# Fitting a nanobody to a helical site on an Hpt domain

A binder approaching this Hpt domain-containing protein from Pseudodesulfovibrio indicus faces a surface of mixed chemistry. Acidic side chains lie beside a nonpolar strip of helix and a stretch rich in glycine and serine. Burying the nonpolar groups releases water, but any charge or hydroxyl buried with them needs a new partner. The structures and binding effects described here are computed, not measured.

Target sequence: MPRIPVTVDPELEPIMARYLDLRRQELIALKAALDKEDYDSVIEFGHTLKGNGSSYGFPRLSELGRELEGAGAARDRDAAIELAGEVGYFLDNVDITFG

Starting nanobody, 120 residues: QVQLQESGGGLVQAGGSLRLSCAASGSIVEEPFTGWYRQAPGKQRELVAHSDRWVTVFYADSVKGRFTISRDNAKNTVYLQMNSLKPEDTAVYYCNAKYDFFHSNRAYYWGQGTQVTVSS

Modelled complex:
Amino acid sequence: MPRIPVTVDPELEPIMARYLDLRRQELIALKAALDKEDYDSVIEFGHTLKGNGSSYGFPRLSELGRELEGAGAARDRDAAIELAGEVGYFLDNVDITFG
Amino acid sequence: QVQLQESGGGLVQAGGSLRLSCAASGSIVEEPFTGWYRQAPGKQRELVAHSDRWVTVFYADSVKGRFTISRDNAKNTVYLQMNSLKPEDTAVYYCNAKYDFFHSNRAYYWGQGTQVTVSS
């Protein structure tokens, strides 16, 4: 049962599925990067998510991106793993209404 | 304020090519979300191609491999290269630009449309 209701601009409806699918693919790559302690990739993921989340109506994703960028810069693996989990939780539980 | 002007439509035989242009003018402060839409007689308007920096490109299945969207930022112009045209591609083509998407004063612009007619 979805637990995160979000209202998004209807003009985004045709491309929303593509946007979310790309974020899920990027999350898989992020988890692999964390296994390898590749913090440059963690910083890049965080920076990109910070920039695009609000553009698509998801300020929570932008907040998580900012925090991931910071965790990557600090090389804080435990924080980055927790934040990656929160991104996954959001992507799995967001319930979008176009309106 | 932004104005969009399409050009490049016309009559072409099946298998031919056309390049549509969508020139933006006015107070342009950022790279927009841009798209090409089409509407055939008796049908609803459909998205054909979309580009922004977060979703690199998207193409409708019916045009994938034949159409290419591109952008010249210096000219604030978006193009749609249409190759291997089919009679089913006959439609009025519209460009769309979405600016200032993060703000409450979102600005969405549509061009007037350009007719593409593909004869068999």

Numbering runs sequentially along each chain, without an antibody numbering scheme. Every swap is in the binder, and target residues are identified as such. Each variant is built from and compared with the best design so far, called the reference.

## 1. Trp54 to Gly and Phe101 to Gly

Trp54, in CDR2, rests on target Thr48, Gly51, Asn52 and Tyr56. Phe101, in CDR3, touches target Asp9, Leu12 and Ser55. With both swapped for glycine, predicted binding goes down. No reliable pose emerges, probably because glycine replaces none of the lost ring surface and loosens both loops.

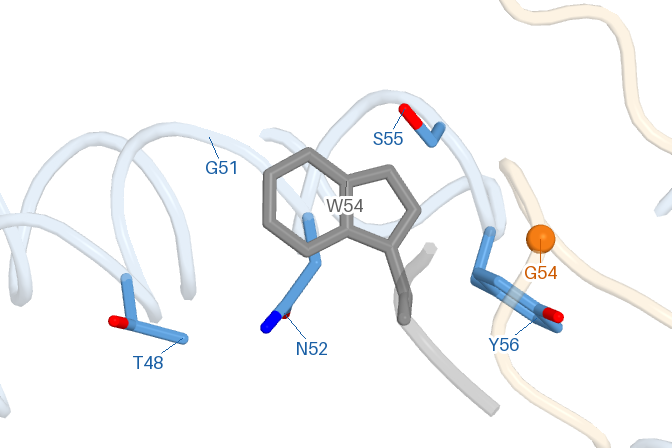
Trp54 to Gly, overlaid on the earlier pose near target Thr48, Gly51, Asn52 and Tyr56, with the old side chain gray, the new orange and target residues blue. In every panel, a dashed line is a polar contact in that particular model; the description keeps to bonds found in a majority of the models.

## 2. His50 to Lys and Tyr108 to Asn

His50, in CDR2, contacts target Ile15. Tyr108, in CDR3, hydrogen bonds to target Asp9 and lies against it and target Glu11. Put simply, these swaps are expected to make the binder stick less tightly. Its placement becomes uncertain. A lysine charge beside isoleucine may be costly, though the asparagine could also contribute.

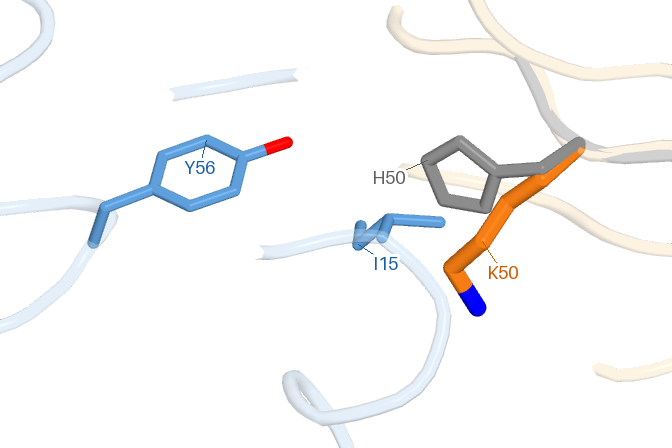
His50 to Lys, overlaid on the earlier pose near target Ile15 and Tyr56.

## 3. Asp52 to Tyr and Arg106 to Lys

Asp52, in CDR2, hydrogen bonds to target Tyr56, while Arg106, in CDR3, forms a salt bridge with target Asp9. In this mutant, predicted target binding is diminished, and no dependable pose is found. Lysine keeps arginine's charge, so the likelier problem is replacing a compact hydrogen bond acceptor with a bulky ring.

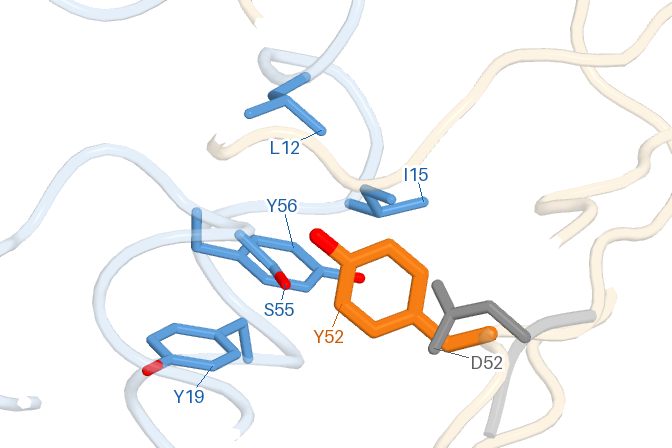
Asp52 to Tyr, overlaid on the earlier pose near target Leu12, Ile15, Tyr19, Ser55 and Tyr56.

## 4. Phe102 to Glu and Tyr108 to Glu

Phe102, in CDR3, covers target Ser54 and Ser55, and Tyr108 meets target Asp9 and Glu11. The variant's modelled interaction loses strength against the reference. Its contacts cannot be assigned with confidence, but repulsion between Glu108 and the target's acidic pair is a plausible cause.

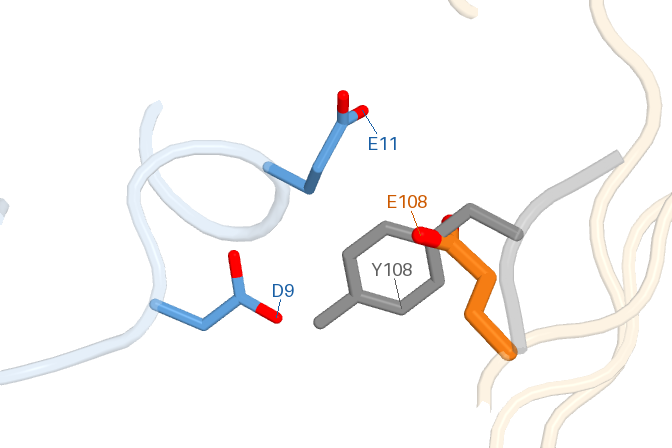
Tyr108 to Glu beside target Asp9 and Glu11.

## 5. Arg106 to Gln and Tyr108 to Arg

Both original residues engage target Asp9, Arg106 by a salt bridge and Tyr108 by a hydrogen bond. What happens to predicted binding is that it falls, leaving no trustworthy pose. The swaps effectively move a positive charge along the loop, and its new location may not compensate for the bridge given up.

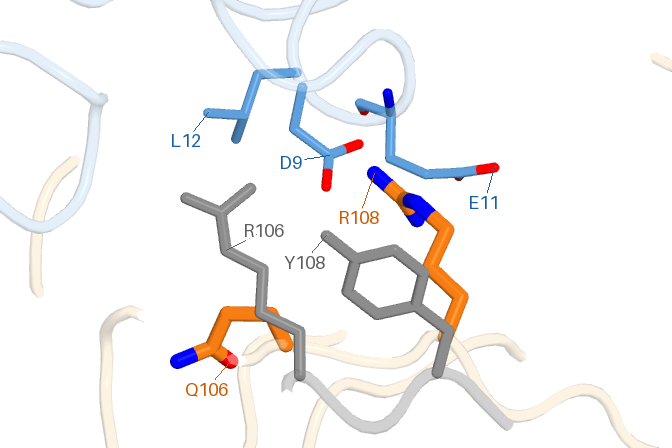
Arg106 to Gln and Tyr108 to Arg, overlaid on the earlier pose near target Asp9, Glu11 and Leu12.

## 6. Phe101 to Leu and Tyr108 to Ser

Phe101 touches target Asp9, Leu12 and Ser55, and Tyr108 touches target Asp9 and Glu11. The variant is predicted to stick about as tightly as before. Neither new side chain keeps a consistent contact, suggesting that these rings contribute little net benefit. The starting design remains the reference.

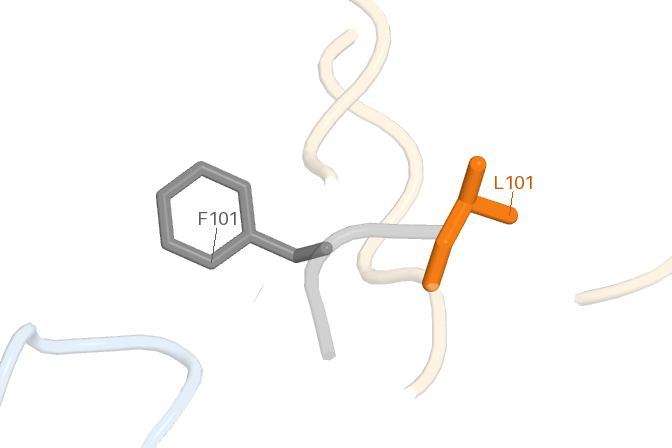
Phe101 to Leu, with the old binder overlaid on the new pose and no target residue near enough to draw.

## 7. Phe33 to Leu and Tyr108 to Lys

Phe33, in CDR1, sits against target Leu12 and Tyr56, while Tyr108 lies at the target's acidic pair. Predicted target binding is greatly enhanced, and this variant becomes the reference.

The pose shifts. Leu33 contacts target Ser55 and Tyr56, and Lys108 forms salt bridges with target Asp9 and Glu11. Binder His50 gains a hydrogen bond to target Tyr56, while binder Trp54 leaves that ring. The smaller leucine may let the nanobody settle differently as lysine complements the acids, but their contributions cannot be separated.

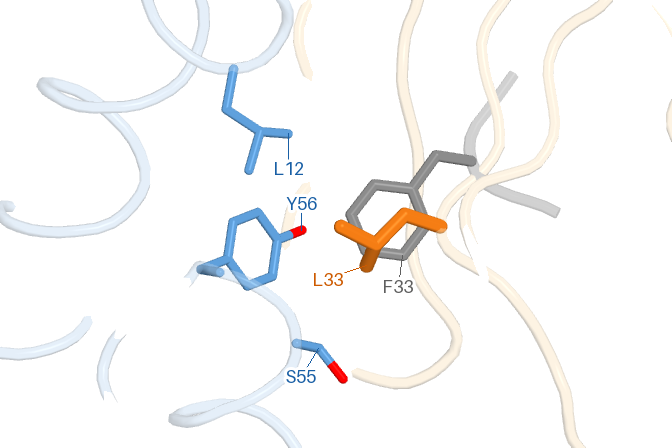
Phe33 to Leu beside target Leu12, Ser55 and Tyr56.

## 8. Trp54 to Asp and Val57 to Thr

Trp54 now spans target Thr48, Gly51, Asn52 and Ser55. Val57, also in CDR2, only grazes target Arg18. The modelled interaction loses a great deal of strength against the reference, and no convincing pose remains. Threonine resembles valine in shape, so the likelier cause is trading a broad ring for a small carboxylate that is costly to bury.

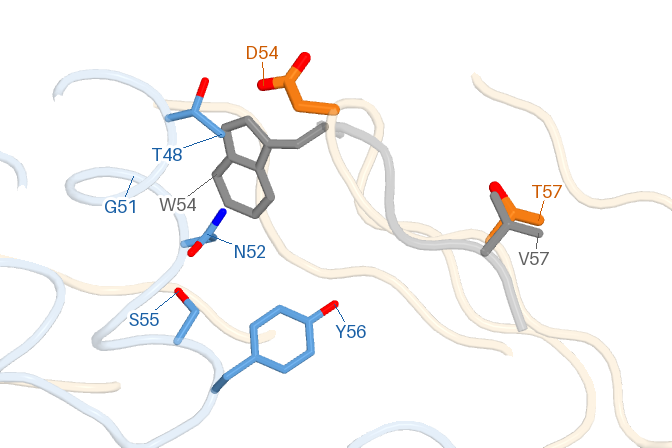
Trp54 to Asp and Val57 to Thr, shown with target Thr48, Gly51, Asn52, Ser55 and Tyr56.

## 9. Leu33 to Phe and Asn96 to Trp

Leu33 contacts target Ser55 and Tyr56, and Asn96, at the base of CDR3, brushes target Glu11. With these swaps, predicted binding goes down sharply.

Phe33 additionally reaches target Leu12, and Trp96 lies on target Glu11, but binder His50 loses its hydrogen bond and packing with target Tyr56. This partly reverses the changes in variant 7, consistent with a preference for leucine at 33, although the tryptophan may share responsibility.

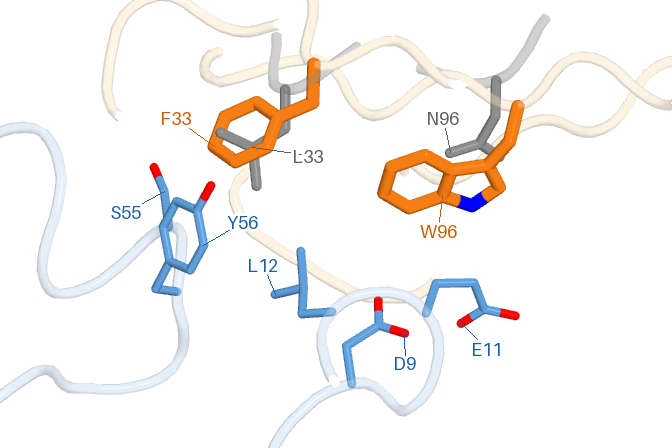
Leu33 to Phe and Asn96 to Trp near target Asp9, Glu11, Leu12, Ser55 and Tyr56.

## 10. Asp52 to Gly and Lys108 to Arg

Asp52 touches and hydrogen bonds to target Tyr56, while Lys108 bridges target Asp9 and Glu11. Put simply, the binder is expected to stick far less tightly. The pose is unresolved. Losing the aspartate's hydrogen bond is a reasonable explanation, but Arg108 also appears in variant 5, so it may be a poor substitute for lysine despite its charge.

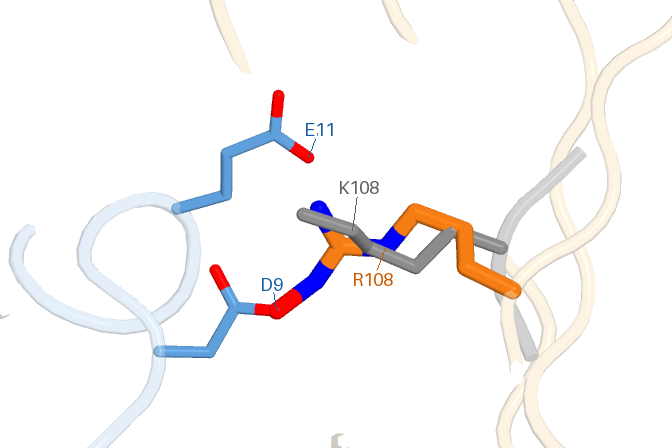
Lys108 to Arg beside target Asp9 and Glu11.

## 11. Thr56 to Asp and Asn96 to His

Thr56, in CDR2, rests against target Leu22 and Tyr56, and Asn96 has only a glancing contact with target Glu11. Predicted target binding is diminished. His96 meets target Glu11, while binder Lys98 loses its salt bridge there. Asp56 merely skims target Arg18, suggesting that a carboxylate suits this largely nonpolar spot poorly even with a positive charge nearby.

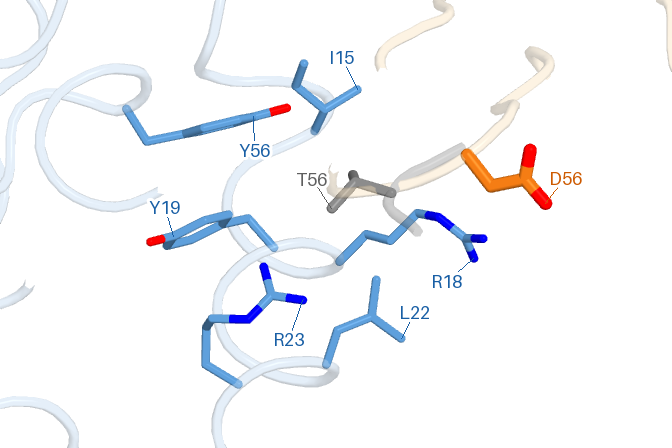
Thr56 to Asp near target Ile15, Arg18, Tyr19, Leu22, Arg23 and Tyr56.

## 12. Thr56 to His and Phe102 to Pro

Thr56 touches target Leu22 and Tyr56, while Phe102 now scarcely reaches target Ser54. The computed interaction loses strength against the reference. His56 only brushes target Arg18, and Pro102 makes no lasting contact. A polar residue again gives up the packing on target Leu22, which may explain the loss, though proline could also distort CDR3.

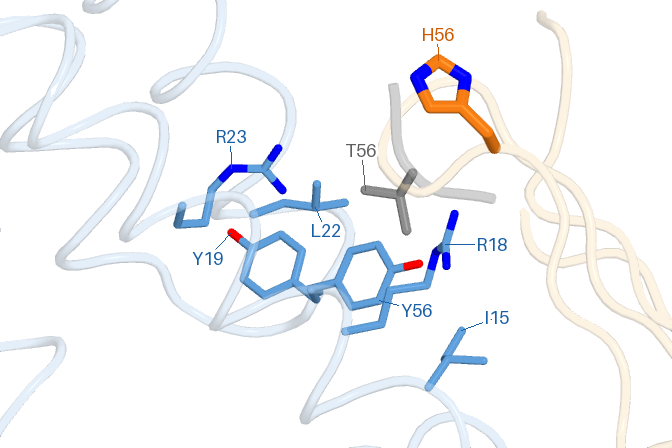
Thr56 to His near target Ile15, Arg18, Tyr19, Leu22, Arg23 and Tyr56.

## 13. Trp54 to Ala and Lys98 to Leu

Trp54 covers target Thr48, Gly51, Asn52 and Ser55. Lys98, in CDR3, lies along target Glu11 and Leu12 and forms a salt bridge with the glutamate. What happens to predicted binding is that it drops.

The binder shifts, bringing Ala54 against target Tyr19, Asn52 and Tyr56, with a backbone hydrogen bond to target Arg23. Leu98 finds no steady partner. The tryptophan's broad face probably helps hold the reference pose.

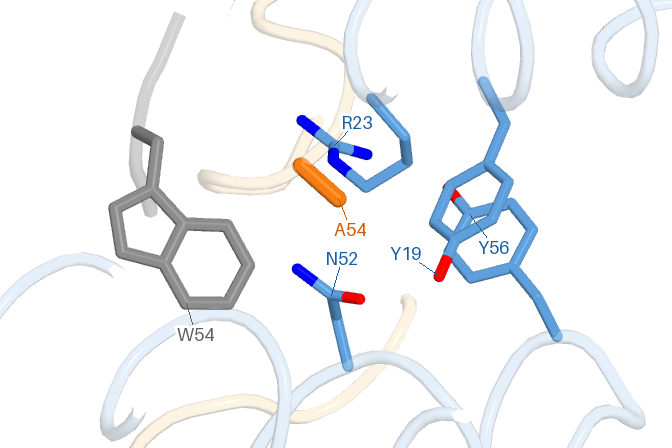
Trp54 to Ala, with the old binder overlaid on the new pose near target Tyr19, Arg23, Asn52 and Tyr56.

## 14. Asn96 to Tyr and Phe102 to Trp

Asn96 and Phe102 are peripheral, lightly touching target Glu11 and Ser54, respectively. The variant is predicted to stick less tightly. Neither larger ring holds a contact, and packing disappears between binder His50 and target Tyr56 and between binder Trp54 and target Thr48. Added bulk may disturb the fit indirectly, but the contacts do not show how.

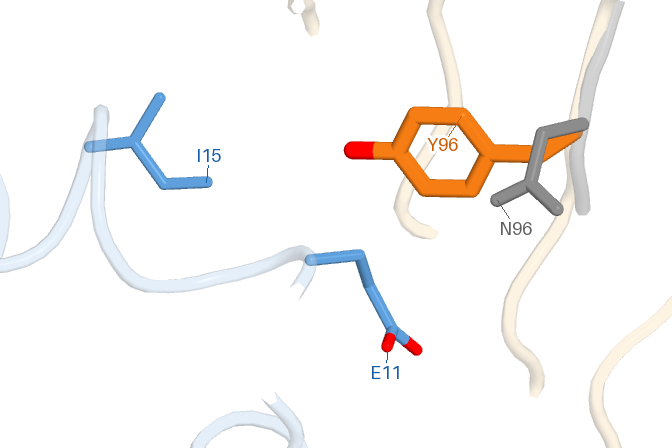
Asn96 to Tyr near target Glu11 and Ile15.

## 15. Thr56 to Met and Lys98 to Leu

Thr56 contacts target Leu22 and Tyr56, while Lys98 touches target Leu12 and pairs with target Glu11. Predicted target binding is greatly enhanced, making this variant the reference.

Met56 extends across target Arg18, Tyr19 and Leu22. Leu98 and binder Leu33 both contact target Leu12, and framework Tyr37 of the binder hydrogen bonds to the backbone of target Glu11. Methionine's flexible, nonpolar chain seems suited to the helix, and the added burial may outweigh the lost salt bridge. Leu98 also appears in variant 13, so any benefit from it likely depends on the surrounding fit.

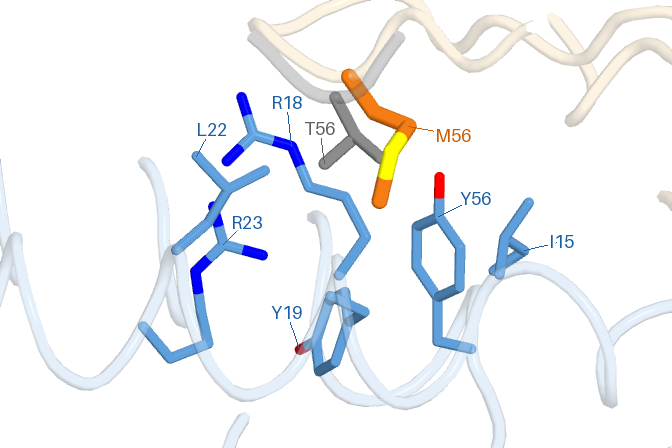
Thr56 to Met near target Ile15, Arg18, Tyr19, Leu22, Arg23 and Tyr56.

## 16. Leu33 to Phe and Asp52 to Arg

Leu33 touches target Leu12, Ser55 and Tyr56, and Asp52 hydrogen bonds to that same tyrosine. The modelled interaction loses much of the reference's strength, with no reliable pose. Both swaps add bulk around one target ring, and arginine cannot accept aspartate's hydrogen bond, so crowding and a lost partner are both plausible causes.

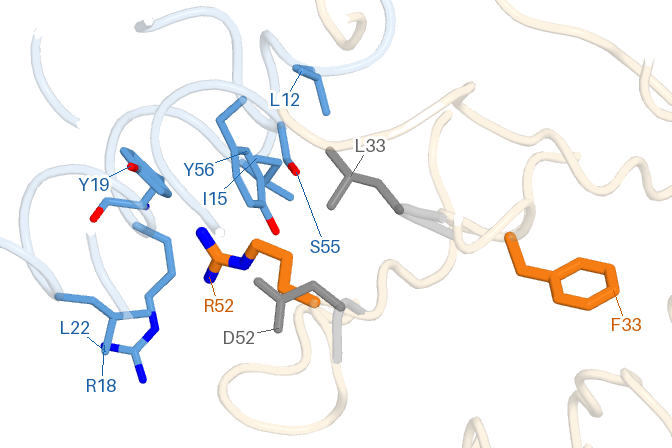
Leu33 to Phe and Asp52 to Arg, overlaid on the earlier pose near target Leu12, Ile15, Tyr19, Ser55 and Tyr56.

## 17. His50 to Leu and Trp54 to Lys

His50 touches target Ile15 and hydrogen bonds to target Tyr56, while Trp54 covers the surface around target Gly51. Predicted binding goes down steeply, and the binder's position is uncertain. Leucine's side chain cannot hydrogen bond and lysine offers no flat face, so both features may matter.

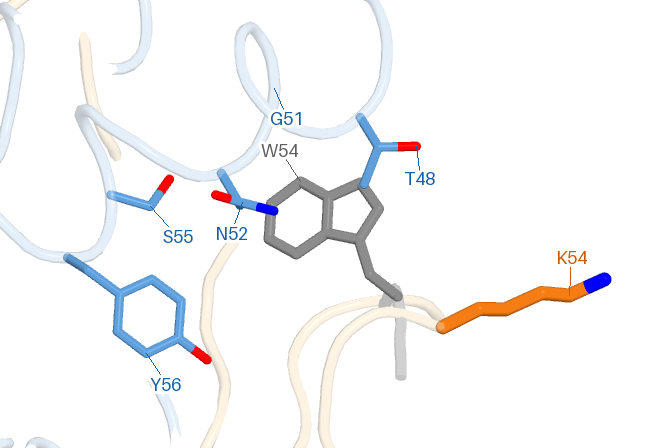
Trp54 to Lys near target Thr48, Gly51, Asn52, Ser55 and Tyr56.

## 18. Leu33 to Asp and Asp52 to Leu

Leu33 provides nonpolar contact with target Leu12 and Tyr56, and Asp52 provides that tyrosine's hydroxyl with a partner. Put simply, exchanging them is expected to make the binder stick far less tightly. No credible pose results. Composition is unchanged, but the exchange probably buries a charge among nonpolar groups while removing a hydrogen bond.

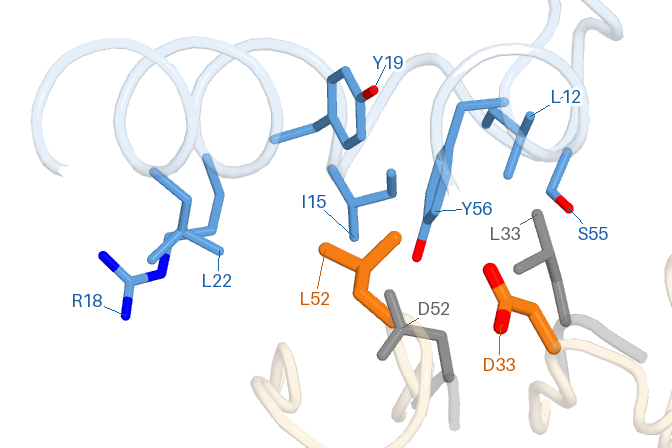
Leu33 to Asp and Asp52 to Leu, overlaid on the earlier pose near target Leu12, Ile15, Tyr19, Ser55 and Tyr56.

## 19. Leu98 to Ile and Asp100 to Arg

Leu98 contacts target Leu12. Asp100, in CDR3, hydrogen bonds to target Ser54 and the backbone of target Ser55. Predicted target binding is roughly preserved, and the reference stays unchanged.

Ile98 keeps the leucine contact, while Arg100 hydrogen bonds to target Ser54 and the backbone of target Gly51. These neutral polar groups can apparently partner either charge.

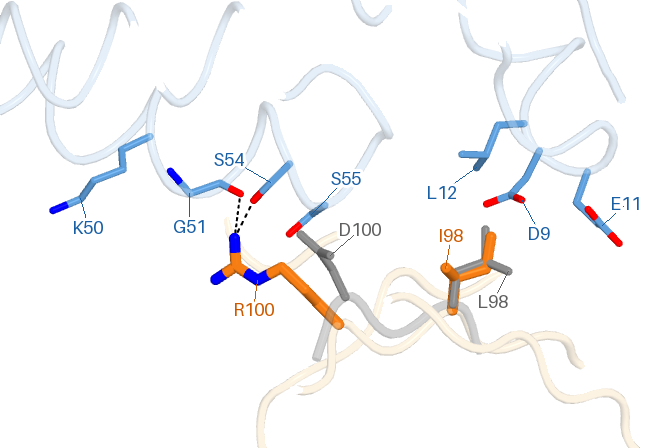
Leu98 to Ile and Asp100 to Arg near target Asp9, Glu11, Leu12, Gly51, Ser54 and Ser55.

## What this target wants from a binder

The best design is variant 15, which carries Phe33 to Leu, Thr56 to Met, Lys98 to Leu and Tyr108 to Lys. Its interface is modelled with confidence, and its predicted binding is far better than that of the starting nanobody.

Final sequence: QVQLQESGGGLVQAGGSLRLSCAASGSIVEEPLTGWYRQAPGKQRELVAHSDRWVMVFYADSVKGRFTISRDNAKNTVYLQMNSLKPEDTAVYYCNALYDFFHSNRAKYWGQGTQVTVSS

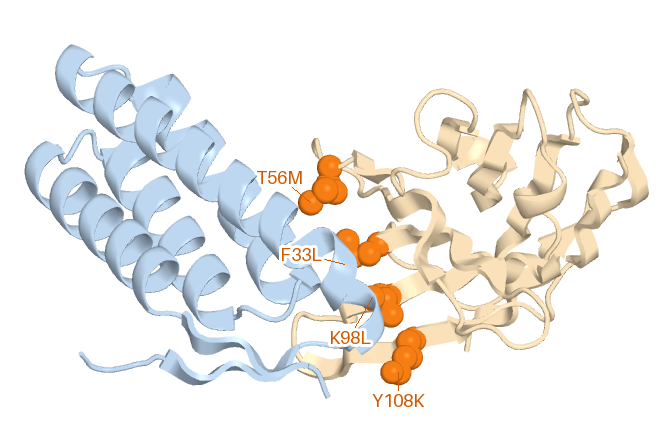
The final complex, with the target pale blue, the binder pale orange and side chains that differ from the start as orange spheres.

Because the swaps come in pairs, preferences at single positions remain inferences. The predictions favor surrounding target Tyr56 with binder Leu33 for packing and His50 and Asp52 for hydrogen bonds. They also favor the broad ring of binder Trp54 over target Thr48, Gly51, Asn52 and Ser55. Every variant that replaces His50, Asp52 or Trp54 is predicted to bind more weakly.

Along the target's nonpolar strip, the predictions favor methionine at binder position 56 against target Arg18, Tyr19 and Leu22, and leucine or isoleucine at 98 against target Leu12. At the acidic edge, they favor binder Arg106 and Lys108 facing target Asp9 and Glu11. Binder position 100 appears to accept either aspartate or arginine as a partner for target Ser54.

The predictions argue against phenylalanine or aspartate at binder position 33, aspartate or histidine at 56, rings at 96, and glutamate at 108, and they give no support for substituting arginine for Lys108.